# Minibinder mutations against a Chryseobacterium YopX domain protein

The target was a YopX protein domain-containing protein from Chryseobacterium.

Target sequence: MRKSDKSIHRICIAKIKRSTMKPYDFKWATFYENNSKILFQHYPFELHDEELIICSIIIDSDNFSILTTRKLITNENGTLHFGSLINAKNQLYGEFKSKDEDFTFGKVELEDGEILKYFIETRRGSMIMVQGVKTSIDIQKRTEKQVEKVANIYNNKIGKLLNDD

Starting binder: MIRIEHPRYTLYTEPADEYGDVYIFVNVAGAPDSWPISHYPKDASDEEVREVLEDALEDAADFADSYERQRQ

A model of the two together, with the target as the first chain:
């Protein structure tokens, strides 16, 4: 079965926390352990009822990126772009460890071939957006593959489950 | 203390920090700095450490790939 928004959120947050050093006192980047949709109610995009916010980098009202359980959103100099990360590929992480710049841009190729940029806060906060996007892509590939695998090989899975315990 | 040397990157740990977390750092060949890629609590089981380390090795390869692509 497909992973729910709650499952995607939980896994992405876990990966971000595993790769991000404490304390979580970054300049612009944030990850959202709890339902935080009310914080974005005045932003120029709509969210599905079950959609959850995973992480964001908000530099100002015209320059931000937000990752949800369903899409990646970037507003660059006031121009809004977004898309689903289903079947996205070729993620680039930018100069995420730059000592000179406080942010950089990652890129991801969406299923339709469009390139979507996203902001990354450099240095200690970089894995918030990098790992958020990376994990979201990885989960969605596995979810589709896992669903087919379970549906096609149910009886074979019984043997593995018995051996794992 | 863990240290894994690969031609394209090195992974290593440092003693647990003040929060009790043992960080795994990666240094990609050619990059000027290391950075944290994962961690585990200092009292983690051997199985948890192995799982975290295996995941970190996959990430290290991906980060090395991205670093090399961007420098082209």
């Amino acid at each position: 079965m497909r992973k729910s928004d709650k499952s995607i959120h939980r896994i992405c947050i876990a990966k971000i926390k595993r790769s991000t050093m404490k304390p979580y006192d970054f300049k612009w980047a944030t990850f959202y352990e709890n339902n935080s949709k009310i914080l974005f109610q005045h932003y120029p995009f709509e969210l599905h009822d079950e959609e959850l916010i995973i992480c964001s980098i908000i530099i100002d009202s015209d320059n931000f990126s937000i990752l949800t359980t369903r899409k990646l959103i970037t507003n660059e100099n006031g121009t809004l772009h977004f898309g689903s990360l289903i079947n996205a590929k070729n993620q680039l992480y930018g100069e995420f460890k730059s000592k000179d710049e406080d942010f950089t841009f990652g890129k991801v190729e969406l299923e339709d071939g469009e390139i979507l940029k996203y902001f990354i806060e450099t240095r200690r906060g970089s894995m918030i957006m990098v790992q958020g996007v990376k994990t979201s892509i990885d989960i969605q590939k596995r979810t589709e593959k896992q669903v087919e695998k379970v549906a096609n090989i149910y009886n074979n899975k019984i043997g593995k489950l018995l051996n794992d315990d | 203390m863990i240290r894994i040397e690969h031609p394209r990157y090195t992974l290593y740990t440092e003693p647990a920090d003040e929060y009790g977390d043992v960080y795994i750092f990666v240094n990609v060949a050619g990059a000027p700095d290391s950075w944290p890629i994962s961690h585990y609590p200092k009292d983690a089981s051997d199985e948890e450490v192995r799982e975290v380390l295996e995941d970190a090795l996959e990430d290290a390869a991906d980060f090395a790939d991205s670093y090399e692509r961007q420098r082209q």

All structures and binding effects here were computed, and only experiments could confirm them.

## p.His39Lys

Binder His39, on strand 4, lay against target Arg18 and hydrogen-bonded to its backbone. With lysine there, predicted affinity was essentially unchanged, and the starting design remained the running best. Lys39 kept the backbone pairing with Arg18 and bonded to the backbone of target Lys17, while binder Asp21 lost its salt bridge to target Lys22. Main-chain pairing probably made this position tolerant.

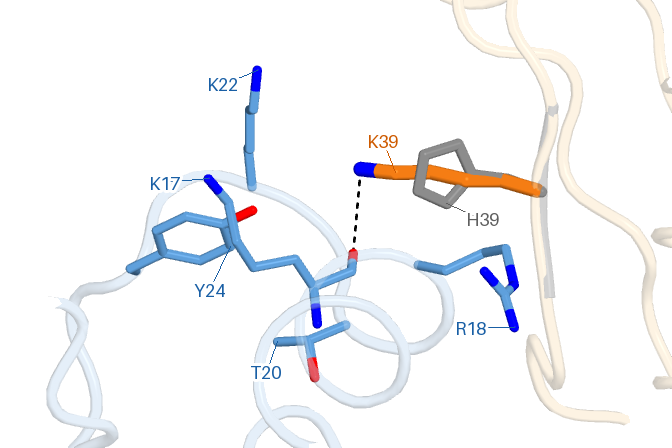
Binder p.His39Lys (old side chain gray, overlaid on the new pose; new one orange) near target Lys17, Arg18 and Lys22 (blue). The close-ups each come from a single predicted structure, whose polar contacts are dashed; the discussion ignores those that don't recur across predictions.

## p.Phe63Leu

Phe63, on the binder's helix, rested on target Tyr93, Met127 and Val130. The leucine mutant ranked lower and was dropped. Leu63 touched Tyr93 and target Phe96 but missed Met127 and Val130, suggesting that it was too short to span this hydrophobic patch.

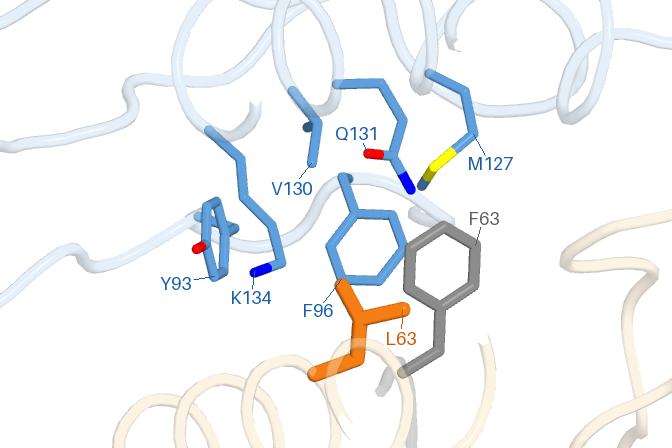
Binder p.Phe63Leu with target Tyr93, Phe96, Met127 and Val130.

## p.Trp35Phe

Binder Trp35, on strand 4, leaned on Phe96 and Lys97 in a target loop. Phenylalanine was expected to enhance affinity, and this mutant became the running best. Phe35 kept both partners and added target Met127. The binder shifted, His39 bonding to the backbone of target Lys17 and Val52 leaving target Arg18. The smaller ring may have settled more easily in this pose.

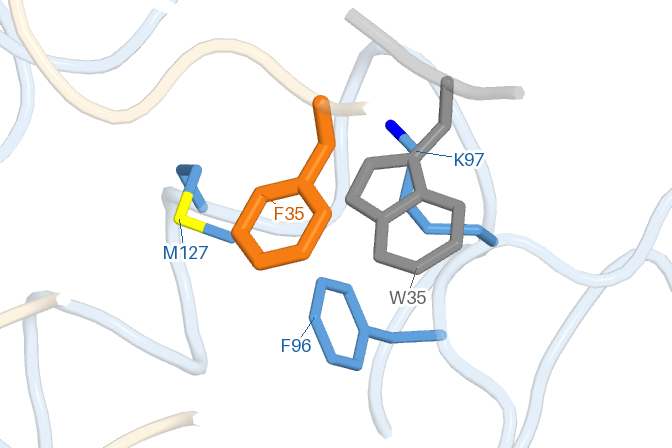
Binder p.Trp35Phe with target Phe96, Lys97 and Met127.

## p.Phe35Leu

Binder Phe35, now touching target Phe96, Lys97 and Met127, was changed to leucine. Predicted affinity was far lower, so phenylalanine stayed. Leu35 had the same neighbors, but the pose moved, and binder His39 and Ser66 lost hydrogen bonds to the target backbone at Lys17 and Gln91, respectively. A flat aromatic face probably supported this site better than a branched chain.

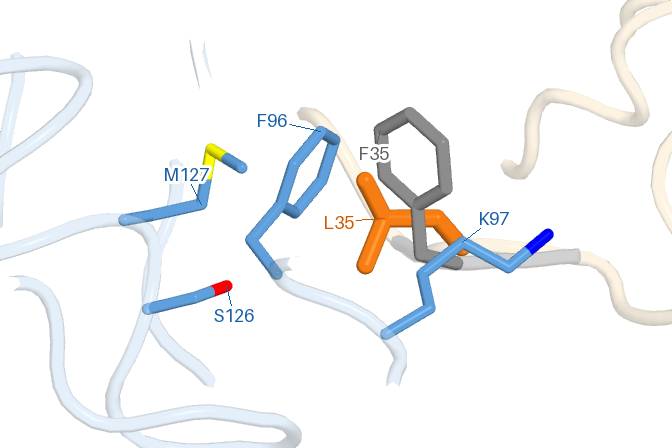
Binder p.Phe35Leu with target Phe96, Lys97 and Met127.

## p.Phe63Pro

In the running best, binder Phe63 contacted target Tyr93, Phe96, Met127 and Val130. Proline was expected to reduce affinity and was not kept. Pro63 touched only target Tyr93 and Lys134. The pose shifted, and despite new packing elsewhere, binder Asp55 lost its salt bridge to target Lys15. Proline left much of the patch uncovered and, lacking a backbone NH, may also have strained the helix.

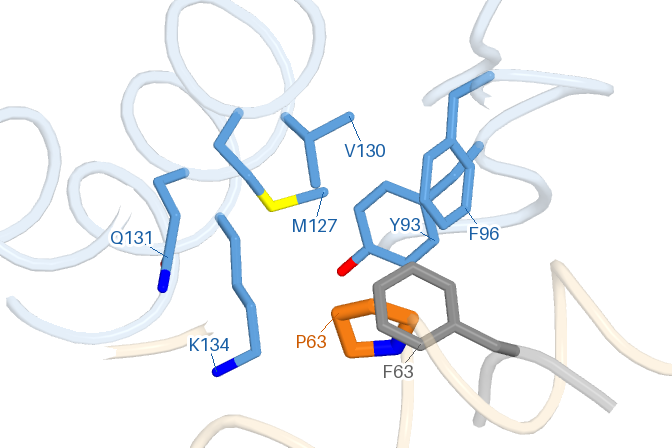
Binder p.Phe63Pro with target Tyr93, Met127, Val130 and Lys134.

## p.His39Lys and p.Asp55Glu

Binder His39 bonded to the backbone of target Lys17 and Arg18, while Asp55, on the binder's helix, paired with target Lys15 and hydrogen-bonded to Tyr154. The double mutant ranked higher and became the running best.

Lys39 retained the Arg18 backbone pairing and lay against Tyr154. Glu55 rested on Lys15 and formed salt bridges with target Arg18 and Arg142. Binder Asp21 and Pro41 picked up target Tyr154 and Ile153, respectively, although some hydrogen bonds elsewhere disappeared. Glutamate's extra reach plausibly suited this basic surface, but it was never tested alone, and p.His39Lys had been neutral only in an earlier background, so neither could take the credit.

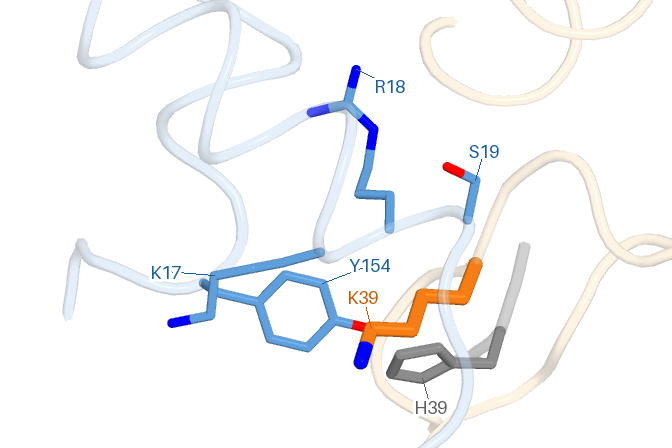
Binder p.His39Lys with target Lys17, Arg18, Ser19 and Tyr154.

## p.Ala44Pro

Ala44 sat in a binder loop with no lasting target contact. With proline, predicted affinity was higher, making this the running best. Pro44 made no stable contact either. Elsewhere, binder Tyr19 met target Pro23, Asp21 left target Tyr154 for Lys22, and Tyr23 regained a bond to the backbone of target Thr20. Proline may have stiffened the loop, though the contacts did not establish a cause.

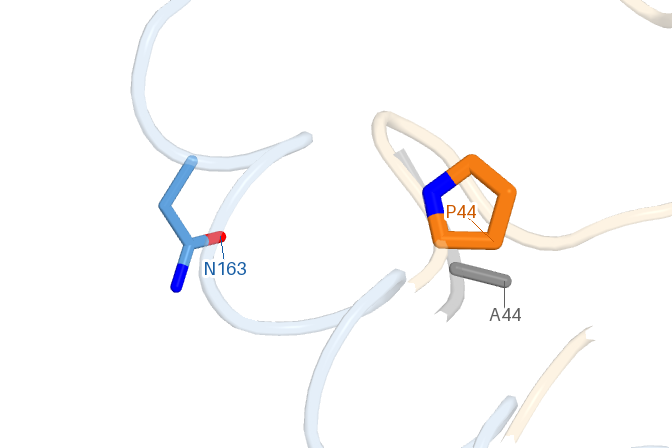
Binder p.Ala44Pro with target Asn163.

## p.Ile37Leu

Binder Ile37, on strand 4, only grazed target Arg18, Ser19 and Gln131. The leucine mutant ranked about level and was set aside. Leu37 brushed the same residues, while binder Arg71 lost its salt bridge to target Glu95. Exchanging similar side chains at so light a contact probably mattered little.

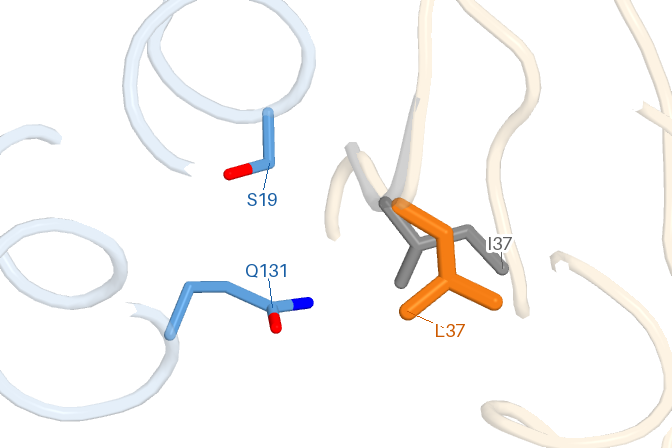
Binder p.Ile37Leu with target Ser19 and Gln131.

## p.Phe63Val and p.Gln70Lys

Binder Phe63 covered target Tyr93, Met127, Val130 and Lys134. Gln70, near the binder's C terminus, touched target Leu92 and hydrogen-bonded to Glu95 and the Gly94 backbone. Together, the mutations were expected to reduce affinity, and neither was retained. Val63 touched only Tyr93. Lys70 traded glutamine's contacts for a salt bridge with Glu95, which binder Arg71 lost. The thinner packing echoed the earlier mutants at position 63, but either mutation could have contributed.

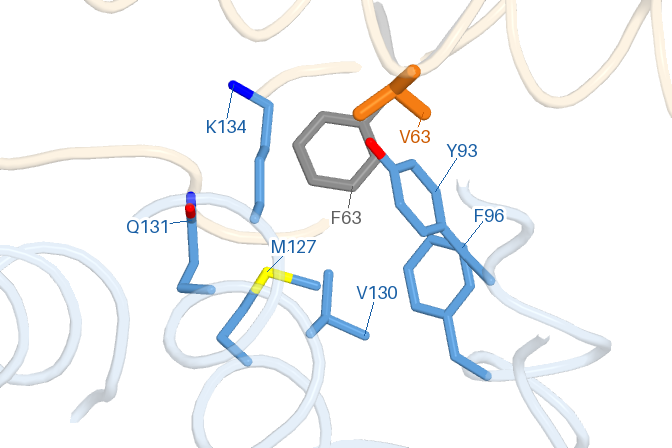
Binder p.Phe63Val with target Tyr93, Met127, Val130 and Lys134.

## p.Tyr23Phe

Binder Tyr23, on strand 3, lay over target Thr20 and Met21 and bonded to the Thr20 backbone. Removing its hydroxyl left predicted affinity much the same, and tyrosine stayed. Phe23 lost the hydrogen bond but kept the packing and added target Ser19, so the ring seemed to matter more than the hydroxyl.

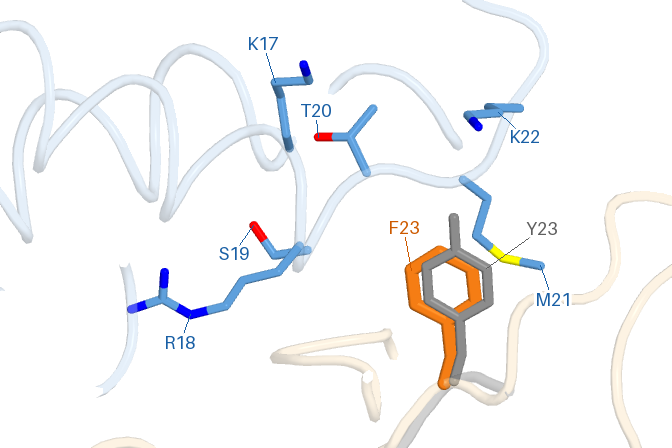
Binder p.Tyr23Phe with target Ser19, Thr20 and Met21.

## p.Phe35Trp and p.Ser66Asn

Binder Phe35 sat against target Phe96, Lys97 and Met127, and Ser66, on the binder's helix, touched target Tyr93. This mutant ranked alongside the running best without replacing it. Trp35 kept phenylalanine's partners, while Asn66 added target Leu92 and a bond to the Tyr93 backbone. Tryptophan had fared worse than phenylalanine earlier, so either Asn66 compensated or the newer background accommodated the larger ring.

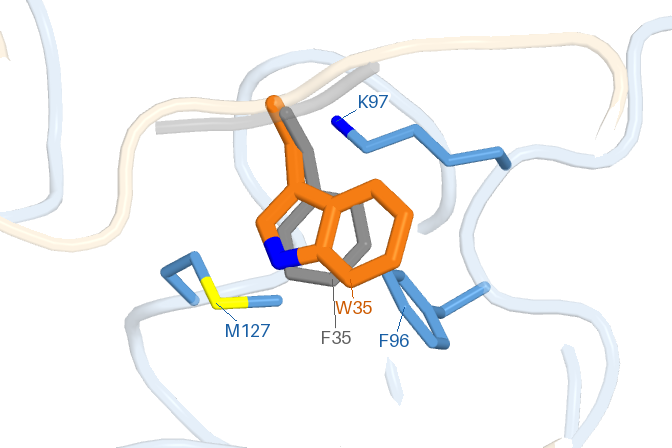
Binder p.Phe35Trp with target Phe96, Lys97 and Met127.

## p.Asp33Glu and p.Asp59Trp

Asp33, in a binder loop, touched target Lys97. Asp59, on the binder's helix, formed salt bridges with target Lys15 and Lys134, though it lay near the like-charged Asp138. Predicted affinity was much lower for this pair, which was discarded.

Glu33 paired with target Lys99. Trp59 lay against Lys15, Lys134 and target Gln131 without the salt bridges, and binder Tyr19, Asp21 and Tyr23 lost contacts along the target's Thr20–Pro23 loop. Replacing an acid between lysines with a bulky neutral ring was a plausible cause, but the mutations were not separated.

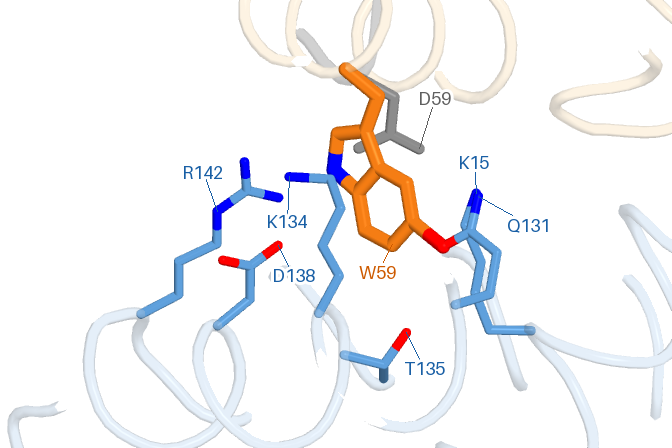
Binder p.Asp59Trp with target Lys15, Gln131, Lys134 and Asp138.

## p.Tyr40Val

Tyr40, in the binder loop after strand 4, made only glancing contact with target Tyr154. The valine mutant ranked far lower and was dropped. Val40 touched target Lys157, while binder Tyr19, Asp21 and Tyr23 again lost contacts with the target's Thr20–Pro23 loop. Tyrosine's own slight contact could hardly explain so large an effect; it may have helped hold the binder in shape.

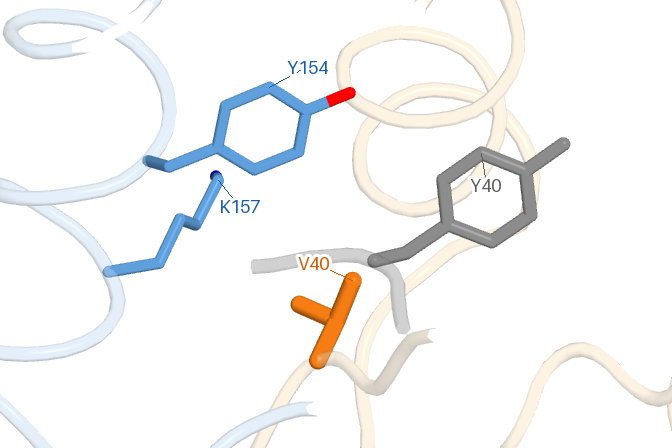
Binder p.Tyr40Val with target Tyr154 and Lys157.

## p.Phe35Tyr

This mutation added a hydroxyl to binder Phe35, the ring against target Phe96, Lys97 and Met127. No real change in affinity was expected, and the running best stood. Tyr35 made the same contacts, although binder Asp21 lost its salt bridge to target Lys22. The site appeared to favor an aromatic ring, with or without the hydroxyl.

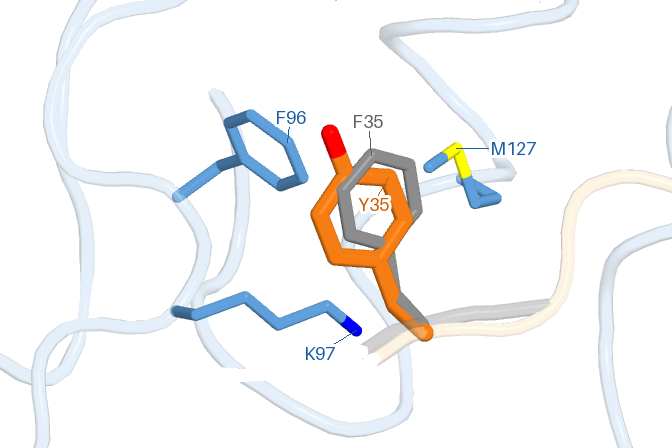
Binder p.Phe35Tyr, with the old binder overlaid on the new pose, beside target Phe96, Lys97 and Met127.

## p.Phe63Tyr

Binder Phe63, spanning target Tyr93, Met127, Val130 and Lys134, was replaced by tyrosine. Predicted affinity held steady, and phenylalanine was kept. Tyr63 preserved all that packing and hydrogen-bonded to target Gln131, with no evident net benefit. Unlike leucine, proline and valine, it retained the ring that the patch seemed to prefer.

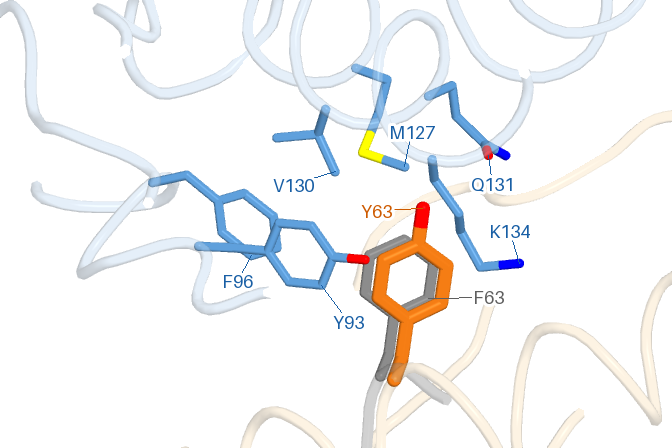
Binder p.Phe63Tyr with target Tyr93, Met127, Val130, Gln131 and Lys134.

## p.Tyr19Phe

Tyr19, in a binder loop, rested on target Lys22 and Pro23. The phenylalanine mutant ranked about the same and was not adopted. Phe19 held both contacts, suggesting that the ring did the work.

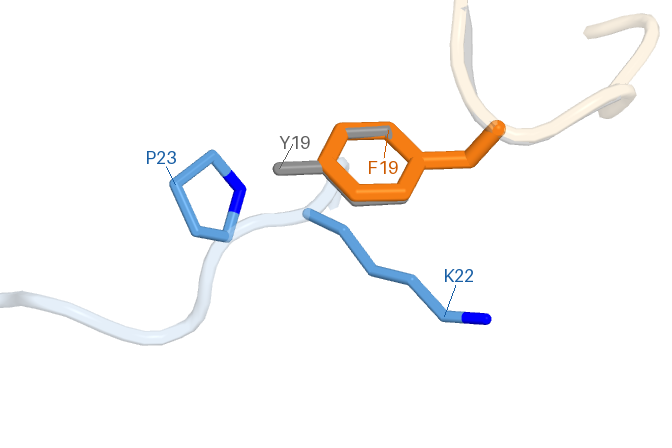
Binder p.Tyr19Phe with target Lys22 and Pro23.

## p.Pro36Ala

Binder Pro36, on strand 4, touched target Ser19 and Met21. Alanine made little difference to predicted affinity, and proline remained. Ala36 kept only Met21, so the Ser19 contact was probably dispensable.

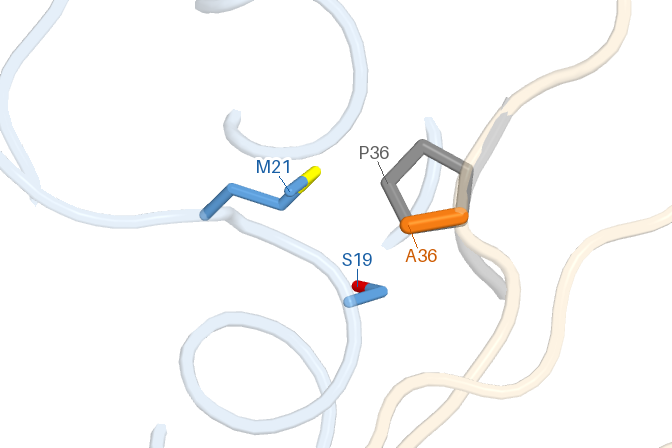
Binder p.Pro36Ala with target Ser19 and Met21.

## Final design and target preferences

The best design carried p.Trp35Phe, p.His39Lys, p.Ala44Pro and p.Asp55Glu. It ranked far higher than the start, and its interface was predicted with confidence.

Final binder: MIRIEHPRYTLYTEPADEYGDVYIFVNVAGAPDSFPISKYPKDPSDEEVREVLEEALEDAADFADSYERQRQ

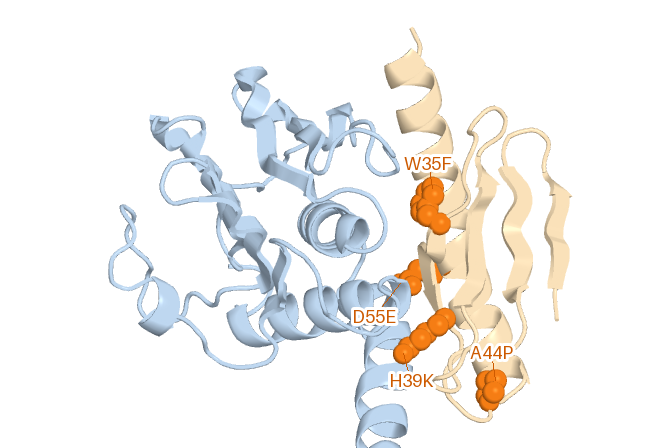
The final complex, with the target pale blue, the binder pale orange and side chains that differ from the start as orange spheres.

The predictions favored aromatic rings at binder positions 35 and 63, the first against target Phe96, Lys97 and Met127, the second over Tyr93, Met127 and Val130. Phenylalanine and tyrosine served about equally at both. Along the target's Arg18–Pro23 stretch, the models paired the backbone of binder residue 39 with Arg18 and placed rings at binder positions 19 and 23, where hydroxyls were optional.

The favored designs also presented acids to the target's basic surface, with binder Glu55 reaching Arg18, and Asp59 reaching Lys15 and Lys134, though neither was mutated alone. Binder Pro44 and Tyr40 were preferred despite little or no direct contact. The predictions argued against leucine at position 35, smaller nonaromatic side chains at 63, valine at 40 and, less certainly, a bulky neutral residue at 59.